Notebook: a two-helix minibinder on a blue copper protein

The target is a type 1 (blue) copper domain-containing protein from Gammaproteobacteria, a family of small electron carriers. The chemical problem is a patch of mixed character. Target W35, I102 and Y106 offer greasy or aromatic surface, K79, R81, K101 and R104 carry positive charge, and D57, D61 and D105 carry negative charge, all within reach of one small binder. Each side chain of the binder therefore has to suit its own neighbor. The binder has 68 residues, and two of its helices, helix 1 and helix 2, face this patch. Every structure and every change in binding described here is computed by a model that scores predicted interfaces; nothing has been measured.

Target sequence: MPNKSRARFITSIFILAFSFGVAQAGEHEIGMAGWEFNPAELTITAGETVVWYNDDDTNHDIAFEIEFENAPTLEKPHKVRSTKRYAMTFNQPGIYRYTCKIHRDYDMKGVIIVKEADK

Starting binder sequence: DDLIDDIIEILEELDDIIDSMINAPSRRIKEIEESNEGNDEERNRLFILIKELDSIDYVVDDLIEELQ

Here is the predicted structure of the unmutated complex.
Amino acid sequence: MPNKSRARFITSIFILAFSFGVAQAGEHEIGMAGWEFNPAELTITAGETVVWYNDDDTNHDIAFEIEFENAPTLEKPHKVRSTKRYAMTFNQPGIYRYTCKIHRDYDMKGVIIVKEADK
Amino acid sequence: DDLIDDIIEILEELDDIIDSMINAPSRRIKEIEESNEGNDEERNRLFILIKELDSIDYVVDDLIEELQ
């Protein structure tokens, strides 16, 4: 038990440090853990990128309620398998609500609020 | 062309069915967690079922990708 606990703890620290190390200015990370989006509400500026990471051992997907750009929709969601990432850049201001279609009845949902860039 | 497109459509329908099969177990897991009734055995069995359904979904998704 102690060896497994230490290994998991060390792995968790390494993953967090690695995630922060690859984040660039204008990138935001959303974790998928416990069948929730963490954070569930994220505010960004137009032109910034959001990266989802699946930290659960089940599949998740990302499906937006409205069609915009090449975003995944409820009709064509984007699956994110365990330990995988998905990234989107949001170019237009707006409010973009989305869900994990797979865990919809668990109420796994989120929202990206995109503000205009400063003039 | 028509045959491959028809197969892809059926596989996409199967993927939707698998997702639907996950919804009810997921709802039940949420109910168990909120009730705090100590139904850990049922919750664990439902979680195992969901992982098994995820495995089938991987195969279906891989087939769709290969045919496209």
């Amino acid at each position: 038990m102690p060896n497994k606990s230490r290994a998991r703890f060390i792995t968790s620290i390494f993953i967090l440090a690695f995630s922060f190390g690859v984040a660039q200015a204008g990138e935001h990370e959303i974790g998928m853990a416990g069948w929730e989006f963490n954070p569930a509400e994220l505010t960004i500026t137009a032109g910034e990128t959001v990266v989802w990471y699946n930290d659960d051992d089940t599949n998740h997907d990302i499906a937006f309620e409205i069609e915009f750009e090449n975003a995944p929709t409820l009709e064509k969601p984007h699956k994110v398998r365990s330990t995988k990432r998905y990234a989107m850049t949001f170019n237009q201001p707006g409010i973009y609500r989305y869900t994990c279609k797979i865990h919809r009845d668990y109420d796994m949902k989120g929202v990206i609020i995109v503000k205009e860039a400063d003039k | 062309d028509d045959l491959i497109d028809d197969i892809i459509e059926i596989l996409e329908e199967l993927d939707d069915i698998i997702d639907s099969m996950i919804n009810a177990p997921s709802r039940r897991i949420k109910e168990i967690e909120e009730s705090n009734e100590g139904n850990d055995e049922e919750r664990n069995r439902l979680f195992i079922l969901i992982k098994e359904l995820d495995s089938i979904d991987y195969v279906v998704d891989d087939l769709i990708e290969e045919l496209q």

Each variant is compared with the parent sequence, the best design up to that point.

Variant 1. Quick pass on Y58→M: the replacement seems to help predicted binding. Binder position 58 is in helix 2, where the tyrosine packs against target R81. Methionine keeps that contact, adds packing on target N59, and its backbone hydrogen-bonds to R81. The likely reason is the wider contact, which a flexible, nonpolar side chain can make beside the long arm of an arginine. M58 enters the parent sequence.

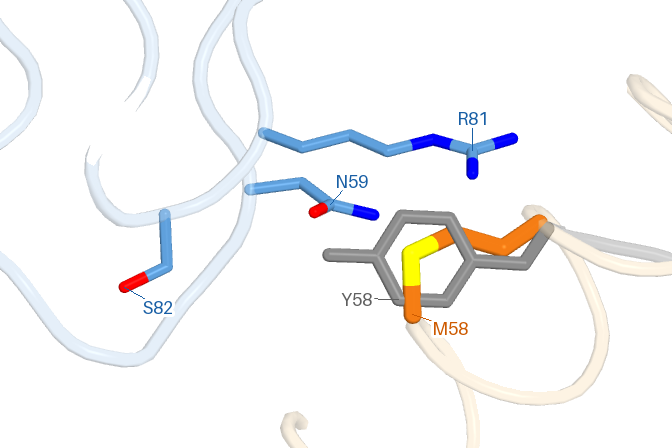
Close-up of Y58→M, with the old side chain in gray, the new one in orange and target residues N59, R81 and S82 in blue. Only one of the repeated predictions is pictured each time, with dashes for its possible hydrogen bonds; some don't hold up in repeat predictions, and the text doesn't count them.

Variant 2. Once D19→K is in the sequence, predicted affinity is lower. Position 19 is in helix 1, and its aspartate sits uncomfortably near target D61, negative beside negative. Lysine removes that clash but now lies close to target K79, positive beside positive. One repulsion probably replaces another, so the swap gains nothing from its change of sign. The parent sequence keeps D19.

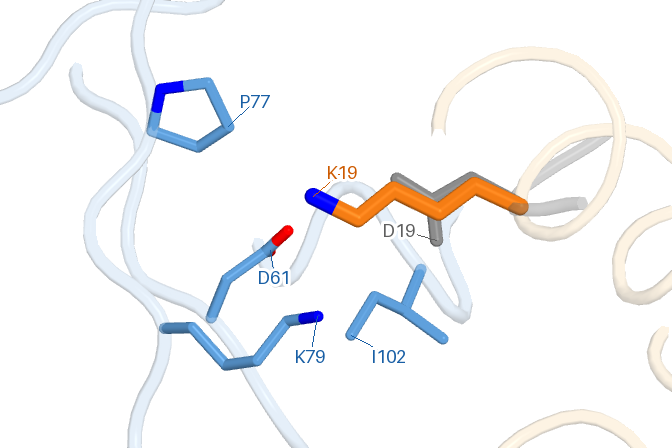
Close-up of D19→K, with target residues D61, P77, K79 and I102.

Variant 3. Computed for D19→E/E33→V/I50→E/D62→Y: much weaker binding to the target. The model no longer settles on a clear placement, so no new contacts can be read. In the parent sequence, E33 (helix 1) hydrogen-bonds to and packs on target Y106, I50 (helix 2) packs on target W35, and D62 (helix 2) forms a salt bridge with target R81. Losing several of these fits at once, including a charge placed where a greasy side chain met W35, may explain the drop, but the four replacements cannot be separated. The parent sequence stands.

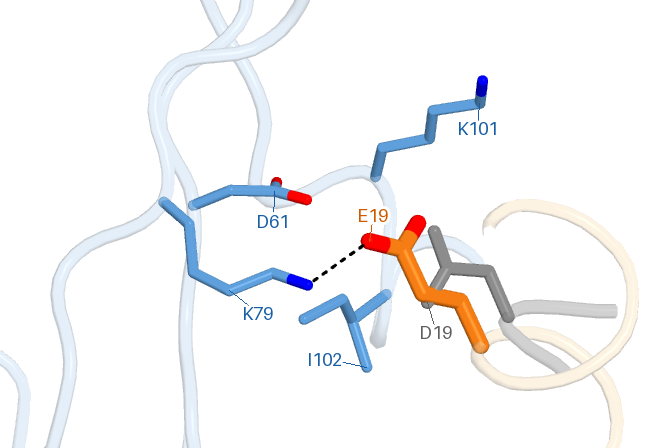
Close-up of D19→E, with target residues D61, K79, K101 and I102.

Variant 4. Quick pass on I22→F/K30→N/E33→V/D62→N: the set seems to hurt predicted binding badly. Again the predicted complex is too uncertain to show what the new side chains do. Beforehand, I22 in helix 1 packs on target I102, K30 packs on target Y106 and hydrogen-bonds to its backbone, E33 also engages Y106, and D62 pairs with R81. Both V33 and N62 lack the charge of the residues they replace, which is a plausible part of the loss, though no single replacement can be blamed. None is kept.

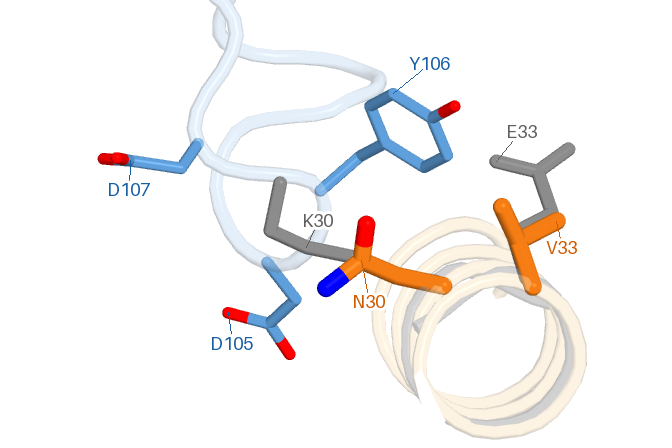
Close-up of K30→N and E33→V, with the variant laid onto the earlier design's pose and target residues D105, Y106 and D107 shown.

Variant 5. Once N23→D/K30→V/D54→E/D57→Y is in the sequence, predicted affinity is much lower. In the parent sequence, N23 (helix 1) hydrogen-bonds to the backbone of target R104 and D105, K30 holds Y106, D54 (helix 2) hydrogen-bonds to the backbone of target N59, and D57 (helix 2) forms a salt bridge with K79. The variant gives no dependable pose to compare. An aspartate at 23 would put negative charge near D105, and tyrosine at 57 cannot pair with K79 by charge; either may contribute. All four positions revert.

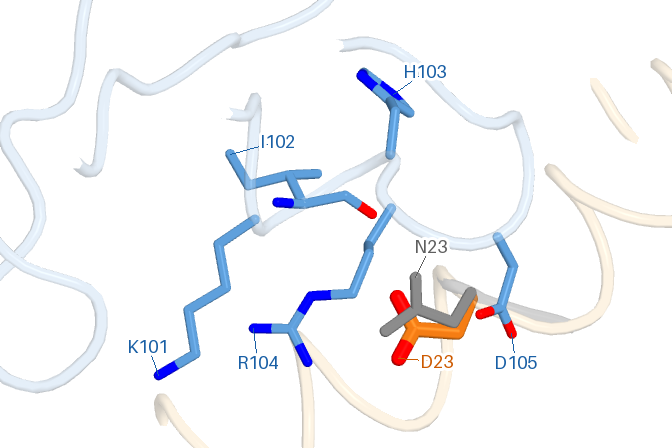
Close-up of N23→D, with the variant laid onto the earlier design's pose and target residues K101, I102, H103, R104 and D105 shown.

Variant 6. Computed for S26→G/K51→N/D61→E: much weaker binding to the target. S26 in helix 1 makes only marginal contact with the target, whereas K51 and D61, both in helix 2, form salt bridges with target D57 and K79. Asparagine has no charge to offer D57, which is one likely cost. D61→E keeps its negative charge, so charge alone does not account for that position, and the model's unclear placement leaves its share open. The parent sequence is unchanged.

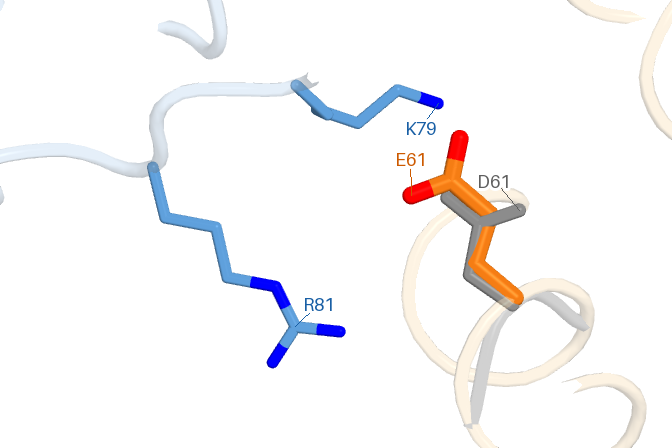
Close-up of D61→E, with the variant laid onto the earlier design's pose and target residues K79 and R81 shown.

Variant 7. Quick pass on D2→Y/D19→K/E37→D/M58→N: the set seems to help predicted binding. N58 hydrogen-bonds to target N59, K79 and R81 and still packs on R81, while its backbone keeps a hydrogen bond to R81. Positions 2 and 37 have no lasting target contact before or after, and K19 now has none either. Elsewhere S26 gains packing on W35, while D15 in helix 1 loses its salt bridge with K79 and N23 its hydrogen bond to the backbone of D105. The small polar side chain at 58 suits these polar neighbors and may drive the gain, but no variant isolates it. K19, unfavorable alone in Variant 2, is tolerated in this company. All four replacements join the parent sequence.

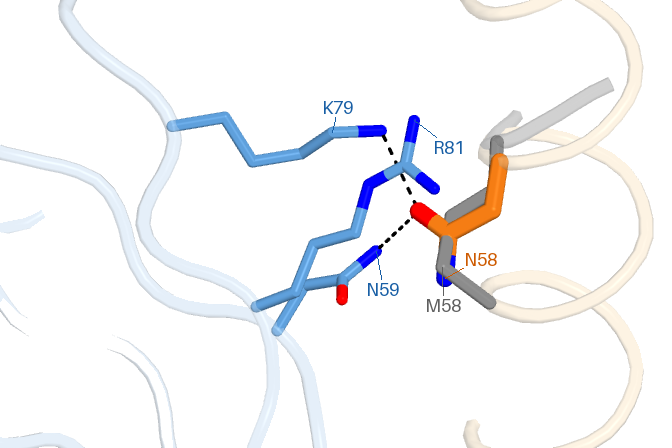
Close-up of M58→N, with target residues N59, K79 and R81.

Variant 8. Once I22→L/S26→A/D62→P is in the sequence, predicted affinity is lower. L22 still packs on target I102, and A26 packs on W35 and also H103, so helix 1 keeps its contacts. P62 only packs on R81, where D62 made a salt bridge. That lost charge pairing is the clearest change and a reasonable suspect, though the three replacements were tried together. The parent sequence keeps I22, S26 and D62.

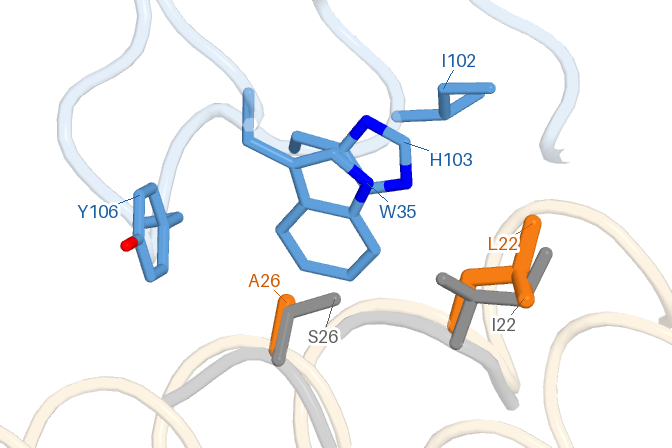
Close-up of I22→L and S26→A, with target residues W35, I102, H103 and Y106.

Variant 9. Computed for L49→E: essentially unaltered binding to the target. Position 49 is in helix 2 but has no steady target contact with either side chain. With nothing of the target nearby, even a change from greasy to charged has little to act on at the interface. L49 stays.

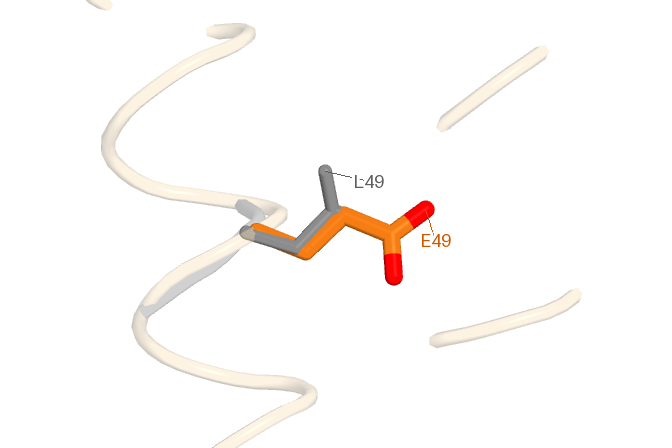
Close-up of L49→E, where no target residue is close enough to be drawn.

Variant 10. Quick pass on I29→L/K30→L/E33→K/N58→Q: the set seems to hurt predicted binding badly. I29 in helix 1 packs on W35, K30 and E33 hold Y106, and N58 hydrogen-bonds to N59, K79 and R81. The variant's placement is too unsure to show which contacts survive. K30→L gives up a polar group and E33→K reverses a charge, so the Y106 end may suffer, but the contacts cannot assign the loss. The parent sequence is retained.

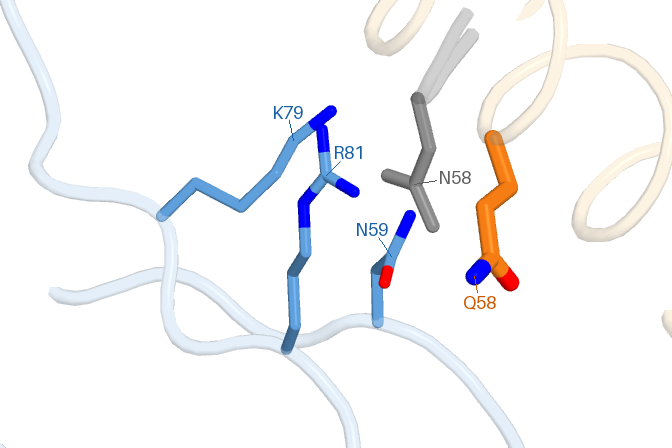
Close-up of N58→Q, with target residues N59, K79 and R81.

Variant 11. Once K51→R is in the sequence, predicted affinity is about the same. Both side chains form a salt bridge with target D57; arginine also packs on it, and R27 in helix 1 gains packing on D105. Since the positive charge is preserved, a near tie is what simple electrostatics would suggest. K51 remains in the parent sequence.

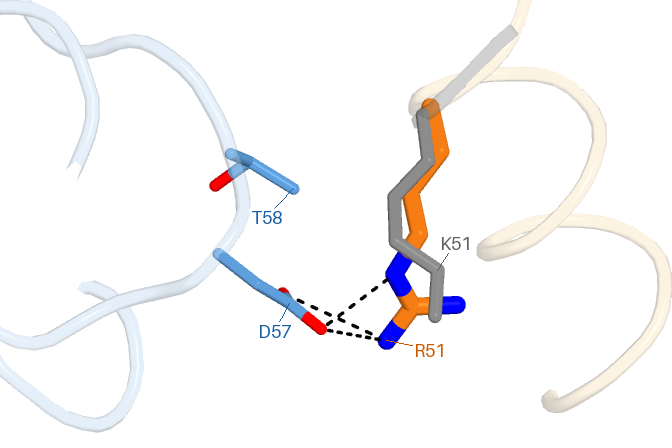
Close-up of K51→R, with target residues D57 and T58.

Variant 12. Computed for I29→Y/K51→Y/D61→Y: much weaker binding to the target. I29 had packed on W35, K51 had paired with D57, and D61 had both packed on and paired with K79. No trustworthy pose replaces them. Two of the three tyrosines remove charges that face opposite charges on the target, which probably matters, although I29→Y may also contribute. None is carried forward.

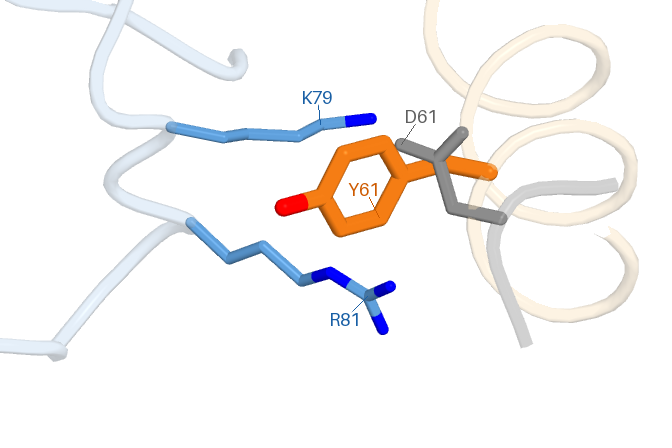
Close-up of D61→Y, with target residues K79 and R81.

Variant 13. Quick pass on I29→Y/K51→R/D54→Q/N58→Y: the set seems to hurt predicted binding badly. K51→R is neutral alone, so suspicion shifts to the other three or to their combination. D54 had hydrogen-bonded to the backbone of N59, and N58 to N59, K79 and R81; tyrosine at 58 is much bulkier than asparagine and may fit poorly there. The uncertain pose allows no firmer reading. The parent sequence holds.

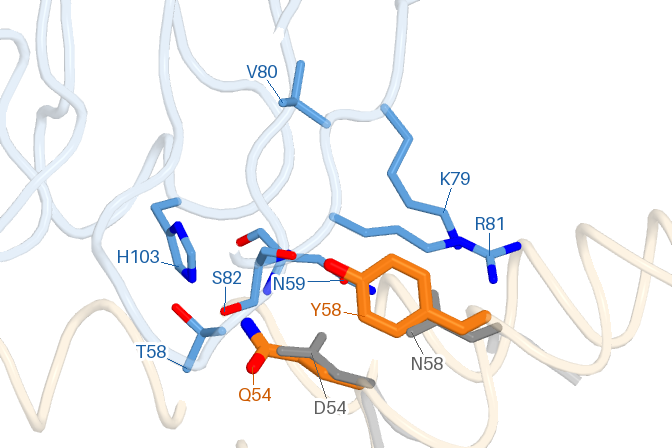
Close-up of D54→Q and N58→Y, with the variant laid onto the earlier design's pose and target residues including T58, N59, K79 and R81 shown.

Variant 14. Once D57→W is in the sequence, predicted affinity is lower. D57 forms a salt bridge with target K79; the tryptophan packs on K79 and I102 instead. More aromatic surface apparently does not repay the lost charge pairing. This replacement was made alone, so the effect belongs to position 57. D57 stays.

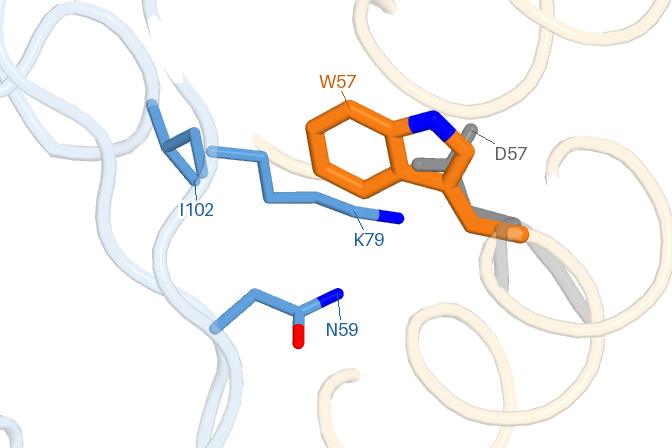
Close-up of D57→W, with target residues N59, K79 and I102.

Variant 15. Computed for F47→S: much weaker binding to the target. F47 in helix 2 packs on target W35, and S47 has no steady contact at all. A small polar side chain cannot replace an aromatic one against tryptophan, which likely explains the size of this single-residue effect. F47 is kept.

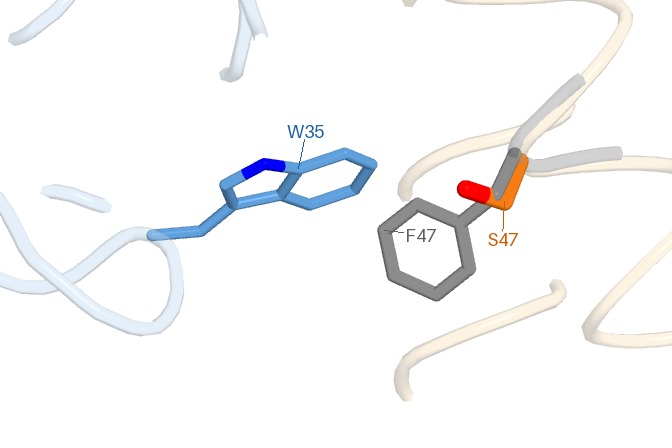
Close-up of F47→S, with target residue W35.

Variant 16. Quick pass on P25→K/K51→R/S55→A: the set seems to help predicted binding. Positions 25 (helix 1) and 55 (helix 2) have no steady target contact before or after. R51 pairs with and packs on D57, as in Variant 11, where it was neutral alone. N23 gains packing on I102 and hydrogen bonds to the backbone of R104 and D105, while K30 loses its hydrogen bond to the backbone of Y106. The improvement may come through N23, but the contacts do not show which replacement brings it about. All three enter the parent sequence.

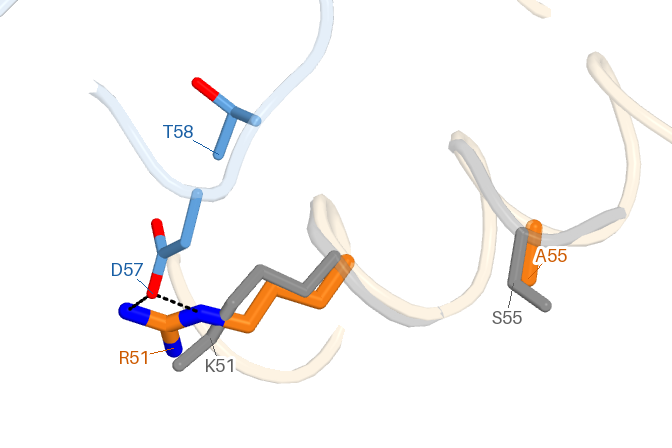
Close-up of K51→R and S55→A, with target residues D57 and T58.

This last parent sequence is the best design overall, with predicted binding far better than the start.

Final binder sequence: DYLIDDIIEILEELDDIIKSMINAKSRRIKEIEESNDGNDEERNRLFILIRELDAIDNVVDDLIEELQ

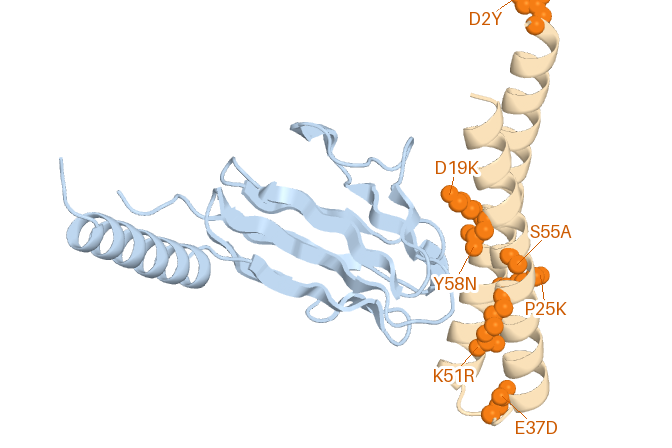
The whole final complex, with the target in pale blue, the binder in pale orange and the side chains that differ from the start as orange spheres.

What the predictions favor begins with a greasy anchor on target W35. F47 is the best-supported position, since its loss alone is costly. I29 and I50 pack on the same tryptophan, and every set that changed either did much worse, though always with other replacements. I22 on target I102 also looks worth keeping, with the same doubt.

Around that anchor, the predictions favor charges matched to their neighbors. Position 57 wants an acid facing K79, as the tryptophan variant shows on its own. Acids at 61 and 62, facing K79 and R81, are supported only by mixed sets, and the poor result with D61→E hints that charge may not be the whole requirement. Position 51 wants a positive side chain for target D57, with lysine and arginine about equal.

Elsewhere the interface favors modest polar groups. N23 and D54 reach the target's backbone, while K30 and E33 hold Y106; replacements at all four appear only in losing sets. At 58, methionine beats tyrosine alone, and asparagine arrives in a winning set, so a bulky aromatic is best avoided there. At 19, lysine depends on its context. Away from the contacts there is more freedom, as L49→E suggests, and changes there can still accompany a gain.